User: The target is a bacterial RNA-binding S4 domain-containing protein.

Target sequence: MEIKIKGDYITLSQILKLSGAASTGGEAKFMILDGRVRVNGRIVNQRNMKIFSGDIVEVDDGVRIKAL

Starting antibody Fv: VH: QVQLVQSGAEVKKPGASVKVSCKAFGYIFTKYSMHWVRQAPGQGLEWVGWINPGSGYTNYAQKFQGRVTMTRDTSISTAYMELSRLRSDDTAVYYCARLKRLRSLFDIWGQGTMVTVSS VL: DIQMTQSPSSVSASVGDRVTIACRASESINDWLNWYQQRPGKAPQLLIYAANKLESGVPSRFSGSGSGTDFTLTINSLQPEDFATYYCQQSKDSARTFGGGTKLEIK

Here is the predicted structure of the unmutated complex.
């Protein structure tokens, strides 16, 4: 899945919602805190982490979201 | 009860391929990624890769890229690992392990499948 | 990939002893560190997750500590069933690498 970001970056919580991987901000929060979300192969705990063009967000060893 | 049951031991010659199966019981197979970990005789654990049984998406350790293929059959809750162009240093016990999504840990392991590669 | 280094590679100890096993990551993995126990001829079993949390059914004589790059597993009052090989494993990276193992042998 590829998502074009507007501006310099999108937050991790925002790209999870925009992609449909999370239905709500609350769901995105728990996914991140539960260790289900990786950015560029590494688990992240920060909902407001900046996601730049070229970054890859991965959920549950499967869903991959490339920021463009 | 949750368990993983693997296929029996295999003896192969160099250059052949092997396909190991791992059947899941007692949980929703498509909800958890399945990992493969191997252990050469007297050696430590080595991660081979994973498959998402729901999507079929895979991720392989770099050293196995191009030689390993992981597949699944969701109708029988079974994951497979195929390793091709076998060589003697592929002799190992191959384990399947379920990844628990919370904290990304291996909570359930198969019993292991011994694969012996000898001329 | 994140390299995991365990020490010692083996240790001899007696029933009742206290044993400490070290694990070091090549970079910070925060608390994304698990410990597994492998008895001879058996599959590994989860012992500790999140560096210091015991898996259900694990005796309280086991404890884990550390964060960042340096971690320890401690067994207080060693029992006969504890003679096994112990592995640390990081889950910070998608490539879930293991330490080399520490074999605990009866003296």
């Amino acid at each position: 899945m590829e998502i074009k970001i507007k501006g310099d970056y999108i937050t991790l919580s925002q790209i999870l919602k925009l992609s449909g991987a999370a239905s709500t901000g609350g769901e995105a929060k728990f996914m991140i805190l539960d260790g289900r979300v990786r950015v560029n192969g590494r688990i992240v705990n920060q909902r407001n982490m900046k996601i730049f063009s070229g970054d890859i967000v991965e959920v549950d060893d499967g869903v991959r979201i490339k920021a463009l | 009860q949750v368990q993983l049951v693997q296929s029996g031991a295999e003896v192969k010659k160099p250059g052949a391929s092997v396909k190991v199966s791992c059947k899941a019981f007692g949980y929703i197979f498509t909800k958890y990624s399945m990992h493969w970990v191997r252990q050469a005789p007297g050696q430590g654990l080595e991660w081979v890769g994973w498959i998402n049984p729901g999507s079929g998406y895979t991720n392989y350790a770099q050293k196995f890229q191009g030689r390993v293929t992981m597949t699944r059959d969701t109708s029988i809750s079974t994951a497979y690992m195929e390793l091709s162009r076998l060589r003697s240093d592929d002799t190992a016990v191959y384990y399947c392990a379920r990844l628990k999504r919370l904290r990304s840990l291996f909570d359930i392991w198969g019993q292991g499948t011994m694969v012996t590669v000898s001329s | 990939d994140i390299q995991m280094t365990q020490s010692p590679s083996s240790v001899s100890a007696s029933v009742g002893d206290r044993v400490t096993i070290a694990c070091r990551a090549s970079e910070s993995i925060n608390d994304w560190l698990n410990w597994y126990q492998q008895r001879p001829g058996k599959a590994p079993q989860l012992l500790i997750y999140a560096a210091n949390k015991l898996e259900s059914g694990v005796p309280s004589r086991f404890s884990g500590s550390g964060s960042g790059t340096d971690f320890t597993l401690t067994i207080n009052s060693l029992q006969p069933e504890d003679f096994a090989t112990y592995y640390c494993q990081q889950s910070k990276d998608s490539a879930r690498t293991f330490g080399g193992g520490t074999k605990l042998e009866i003296k």

All structures and binding effects here are computed predictions, not measurements.

The first candidate changes L to N at position H:99 and R to Y at position H:103 (H: heavy, L: light, target unprefixed, each chain numbered sequentially). How does it fare?

Advisor: In CDR-H3, H:L99 only grazes D61, while H:R103 shares a backbone hydrogen bond with D34. The pair is predicted to be beneficial and becomes the current lead. H:N99 hydrogen-bonds to D61, and H:Y103 keeps the backbone bond while resting against D34. H:S104 also gains a bond to the G35 backbone. An amide plausibly suits the D61 carboxylate better than leucine does, but neither change can be credited alone.

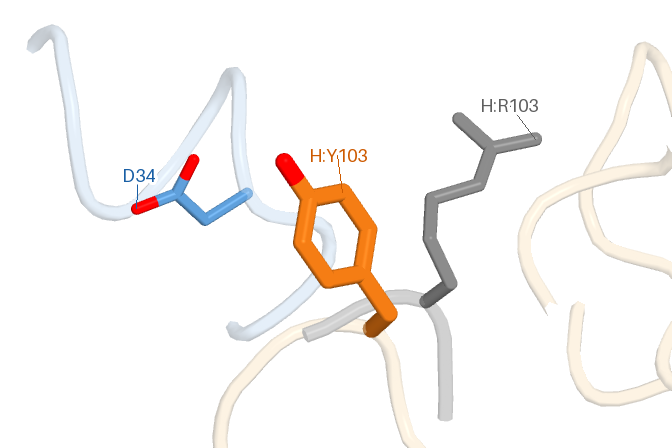
R to Y at position H:103 beside D34, with the old side chain gray, the new one orange and target residues blue. Dashes in these pictures mark polar contacts in a single prediction; the discussion ignores those that don't recur across predictions.

User: What about W to D at position H:50 with E to Q at position L:27?

Advisor: H:W50 in CDR-H2 lies against E58 and D61, and L:E27 in CDR-L1 forms a salt bridge with R42. This candidate scores far below the current lead. No reliable pose emerges, so explanations are tentative: aspartate may repel the acidic patch, and glutamine gives up a charge pair.

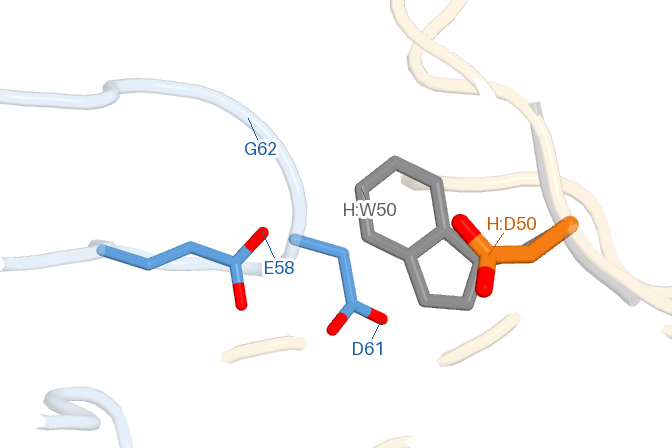
W to D at position H:50, overlaid on the earlier pose near E58, D61 and G62.

User: And Y to W at position H:57 with K to L at position L:92?

Advisor: H:Y57 in CDR-H2 touches R64. In CDR-L3, L:K92 leans on R42 and shares a backbone hydrogen bond with I43. Predicted binding is essentially unchanged, so neither change is kept. Those contacts persist and leucine adds packing against I43, but H:W50 loses E58 and L:D93 stops packing against R42. Gains and losses may cancel.

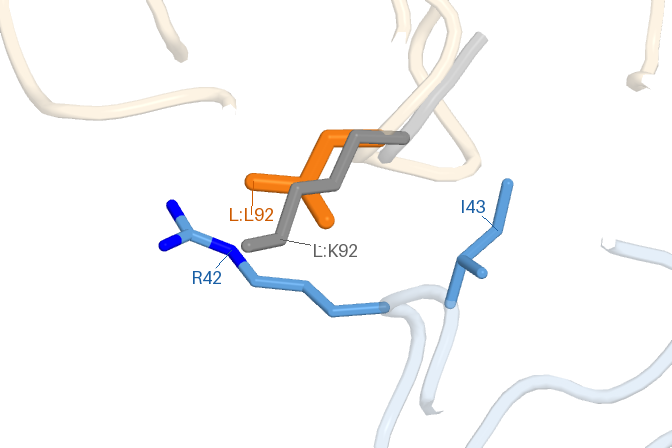
K to L at position L:92, with R42 and I43.

User: What does S to T at position H:33 do?

Advisor: H:S33 in CDR-H1 sits against D61 and hydrogen-bonds to it. The modelled interaction gets weaker, and serine stays. Threonine still touches D61 but lacks the bond, and H:W50 loses contact with E58. The added methyl may turn the hydroxyl away without offering enough in return.

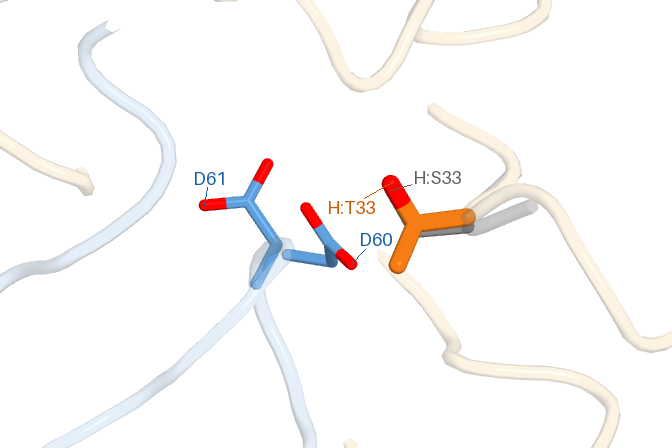
S to T at position H:33, with D60 and D61.

User: How about R to E at position H:101 with S to H at position H:104?

Advisor: In CDR-H3, H:R101 contacts D60 near the similarly charged R36, and H:S104 bonds to the G35 backbone. The combination is predicted to be strongly deleterious and is dropped. It has no dependable pose. Although glutamate might ease repulsion from R36, it could repel D60, and histidine may be too bulky for the serine's place.

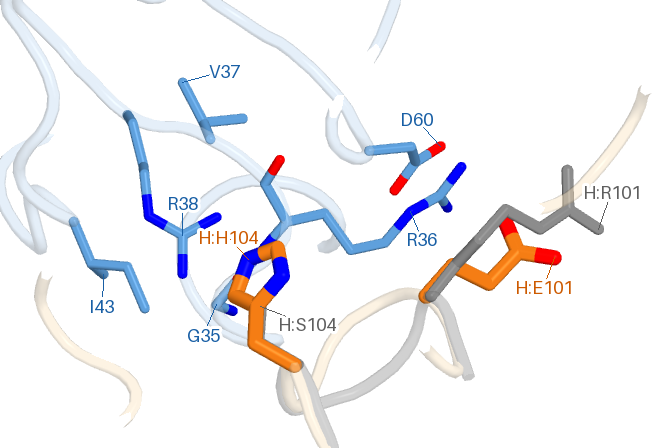
R to E at position H:101 and S to H at position H:104, overlaid on the earlier pose near G35, R36, R38 and D60.

User: What happens with K to Y at position L:92?

Advisor: The lysine lies along R42, its backbone bonded to I43. Predicted binding is greatly improved, making this the current lead. Tyrosine preserves both contacts and packs against I43. Elsewhere, H:Y57 regains contact with G62 and L:S94 packs against G41 again, while L:I2 loses R42. Leucine also reaches I43 and removes the positive charge, with no net gain in its paired candidate, so the advantage may lie in how the broad ring fits R42 and I43.

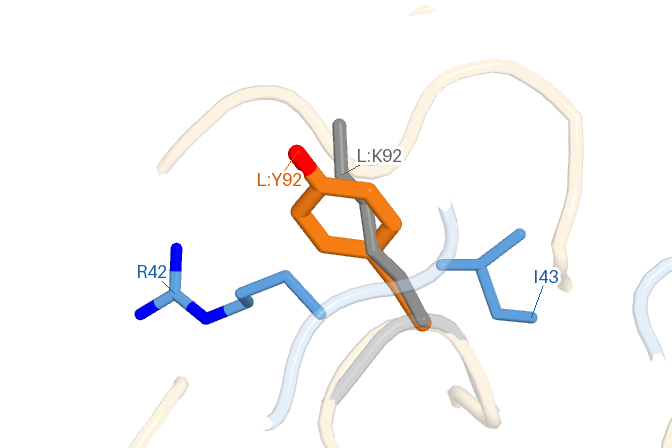
K to Y at position L:92, with R42 and I43.

User: And S to N at position L:91?

Advisor: This CDR-L3 serine hydrogen-bonds to R38 through its own backbone. The candidate is a better predicted binder and takes over as the current lead. Asparagine makes the same bond, while H:N52 and H:Y57 lose touch with G62, and L:W32 with D34. These contacts do not explain the gain.

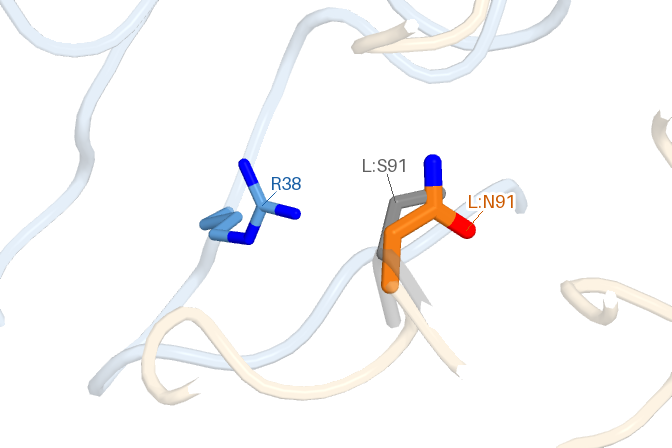
S to N at position L:91, with R38.

User: What about N to Y at position L:91 with Y to D at position L:92?

Advisor: The L:N91 backbone bonds to R38, and L:Y92 covers R42 and I43 while bonding to the I43 backbone. Predicted binding is sharply reduced, so the current lead stands. The antibody cannot be placed with confidence. Crowding at L:91, loss of the ring at L:92, or both could be responsible.

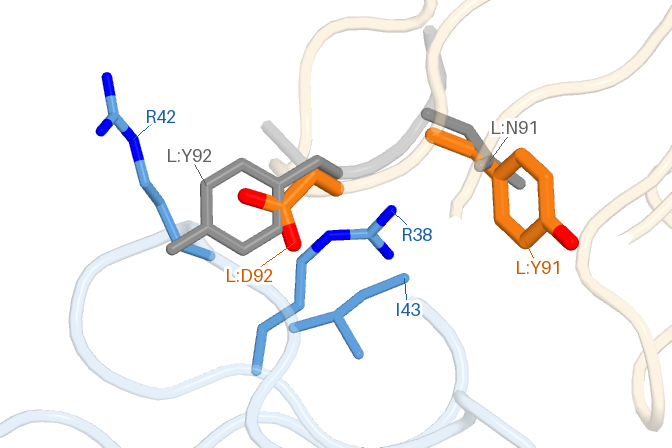
N to Y at position L:91 and Y to D at position L:92, overlaid on the earlier pose near R38, R42 and I43.

User: What does Y to D at position L:92 do alone?

Advisor: It replaces the same ring against R42 and I43, leaving L:N91 in place. This is a much poorer predicted binder, and tyrosine stays. The antibody adopts a different pose, where L:D92 forms a salt bridge with K29. That suggests packing at this position matters more than offering R42 an opposite charge.

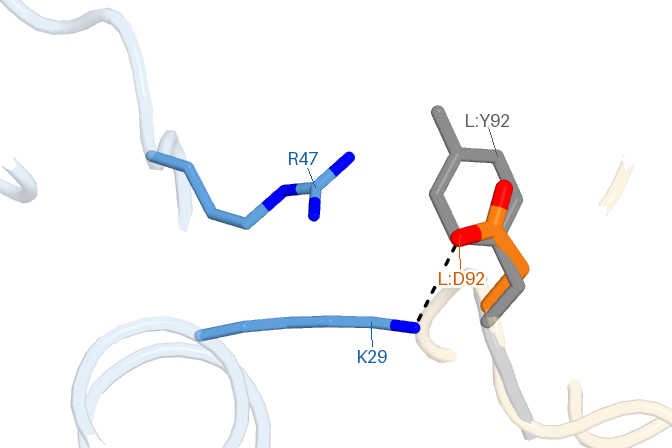
Y to D at position L:92, with the earlier binder overlaid on the new pose near K29 and R47.

User: How does R to T at position L:96 fare?

Advisor: L:R96 in CDR-L3 forms a salt bridge with D61, though it sits close to the positive R38. The modelled interaction gets far weaker, and the change is discarded. Threonine makes no consistent target contact. H:R101 also loses D60, H:L102 loses D34, and the backbone bond from H:Y103 to D34 disappears. The salt bridge may therefore help seat the target against CDR-H3 too.

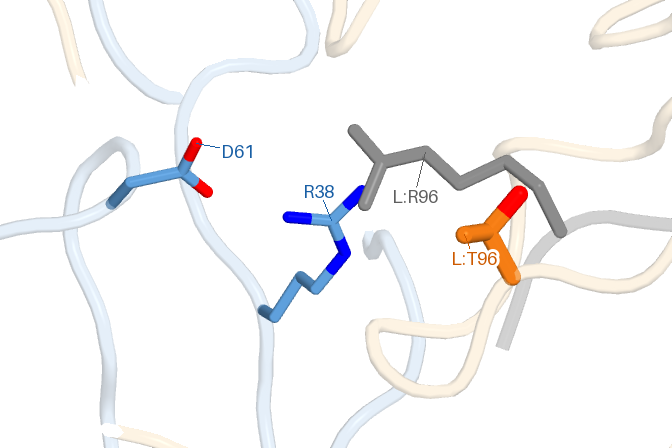
R to T at position L:96, with R38 and D61.

User: And S to I at position H:33?

Advisor: The serine touches D61 and hydrogen-bonds to it. This change is predicted to be neutral and is not carried forward. Isoleucine packs against D61 and G62, H:W50 reaches G62, and H:N52 bonds to the G62 backbone. These additions may offset the lost hydrogen bond, a compensation threonine lacks.

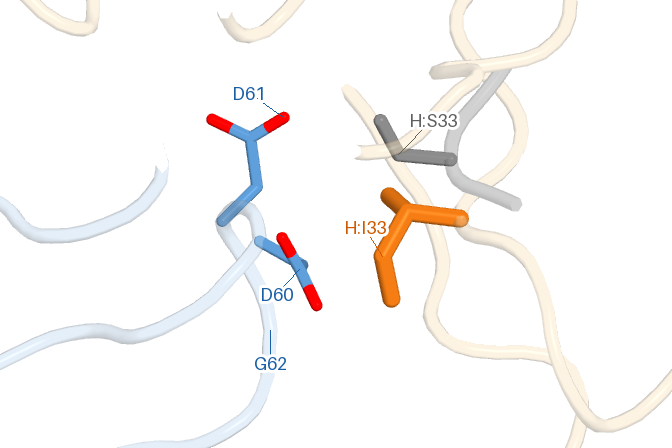
S to I at position H:33, with D60, D61 and G62.

User: What about L to K at position H:102?

Advisor: H:L102 in CDR-H3 rests on D34. The candidate scores about level with the current lead, which stays. Lysine also rests on D34, and H:N52 picks up G62. No salt bridge to D34 appears, which may be why the charge brings no benefit.

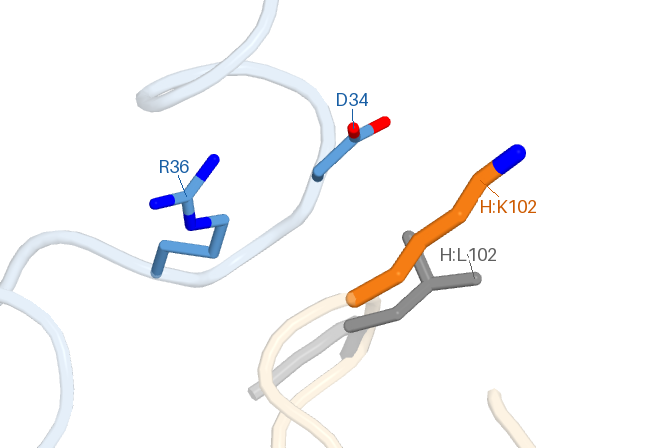
L to K at position H:102, with D34 and R36.

User: What happens with Y to E at position H:57?

Advisor: The tyrosine lies against R64. Predicted binding is about the same, and tyrosine is retained. Glutamate touches G62 instead of pairing with R64, while H:W50 gains contact with both, perhaps making up for the missing ring.

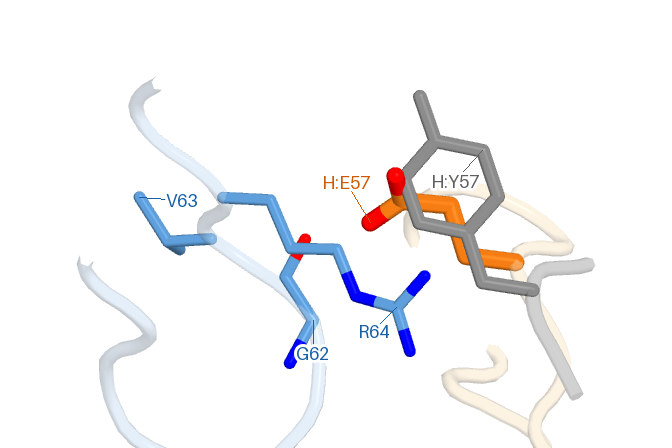
Y to E at position H:57, with G62, V63 and R64.

User: How about R to Y at position L:96?

Advisor: The arginine pairs with D61 next to R38. Replacing it is predicted to be highly deleterious, so it stays. Tyrosine hydrogen-bonds to R38 and packs against it, but the salt bridge is gone. As with threonine, losing the charge pair seems to outweigh any relief from repulsion.

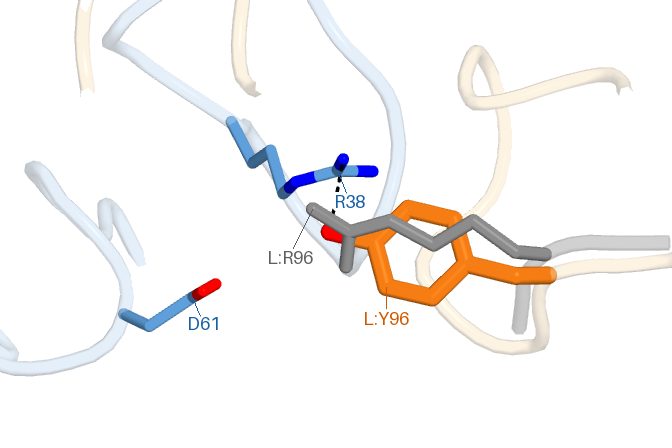
R to Y at position L:96, with R38 and D61.

User: And L to F at position H:102?

Advisor: The leucine contacts D34. The modelled interaction holds roughly steady, and the change is not adopted. Phenylalanine keeps that contact, and H:N52 again reaches G62. With aliphatic, basic and aromatic residues faring alike, this position appears tolerant.

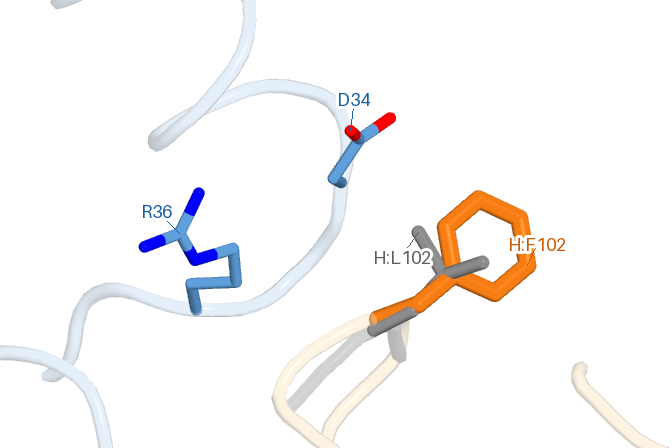
L to F at position H:102, with D34 and R36.

User: Which candidate ranks highest overall?

Advisor: It combines L to N at position H:99, R to Y at position H:103, S to N at position L:91 and K to Y at position L:92. It scores far above the start, with a confidently predicted interface.

Its sequence: VH: QVQLVQSGAEVKKPGASVKVSCKAFGYIFTKYSMHWVRQAPGQGLEWVGWINPGSGYTNYAQKFQGRVTMTRDTSISTAYMELSRLRSDDTAVYYCARNKRLYSLFDIWGQGTMVTVSS VL: DIQMTQSPSSVSASVGDRVTIACRASESINDWLNWYQQRPGKAPQLLIYAANKLESGVPSRFSGSGSGTDFTLTINSLQPEDFATYYCQQNYDSARTFGGGTKLEIK

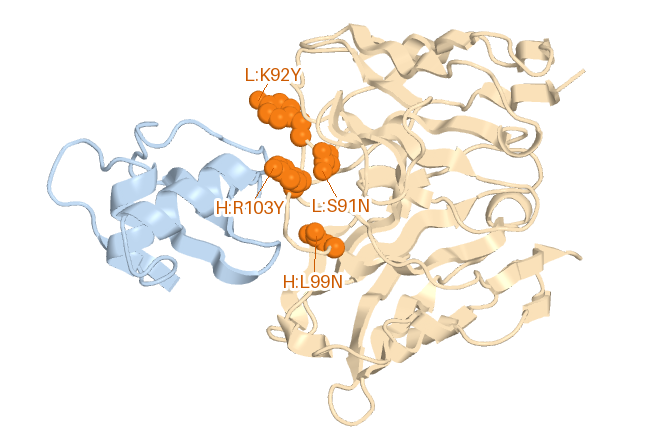
The whole final complex, with the target pale blue, the binder pale orange and side chains that differ from the start as orange spheres.

User: What does this target want from a binder?

Advisor: The predictions favor surrounding D61 with a positive charge from L:R96 and hydrogen bonds from H:S33, H:H35 and H:N99, with H:W50 packed alongside. At R42 and I43, they favor tyrosine at L:92, while acidic L:E27 and L:D93 supply the salt bridges to R42. Asparagine is preferred to serine at L:91, for unclear reasons. Along D34 and G35, the favored design uses aromatic H:Y103 and small, polar H:S104, though neither is varied alone. H:57 and H:102 accept varied side chains with little predicted effect.

The predictions argue against replacing L:R96, placing aspartate at L:92, or giving up the H:S33 hydrogen bond without compensating contacts. Acidic residues at H:50 or H:101, facing the patch of E58, D60 and D61, also look risky, although that evidence comes only from paired changes.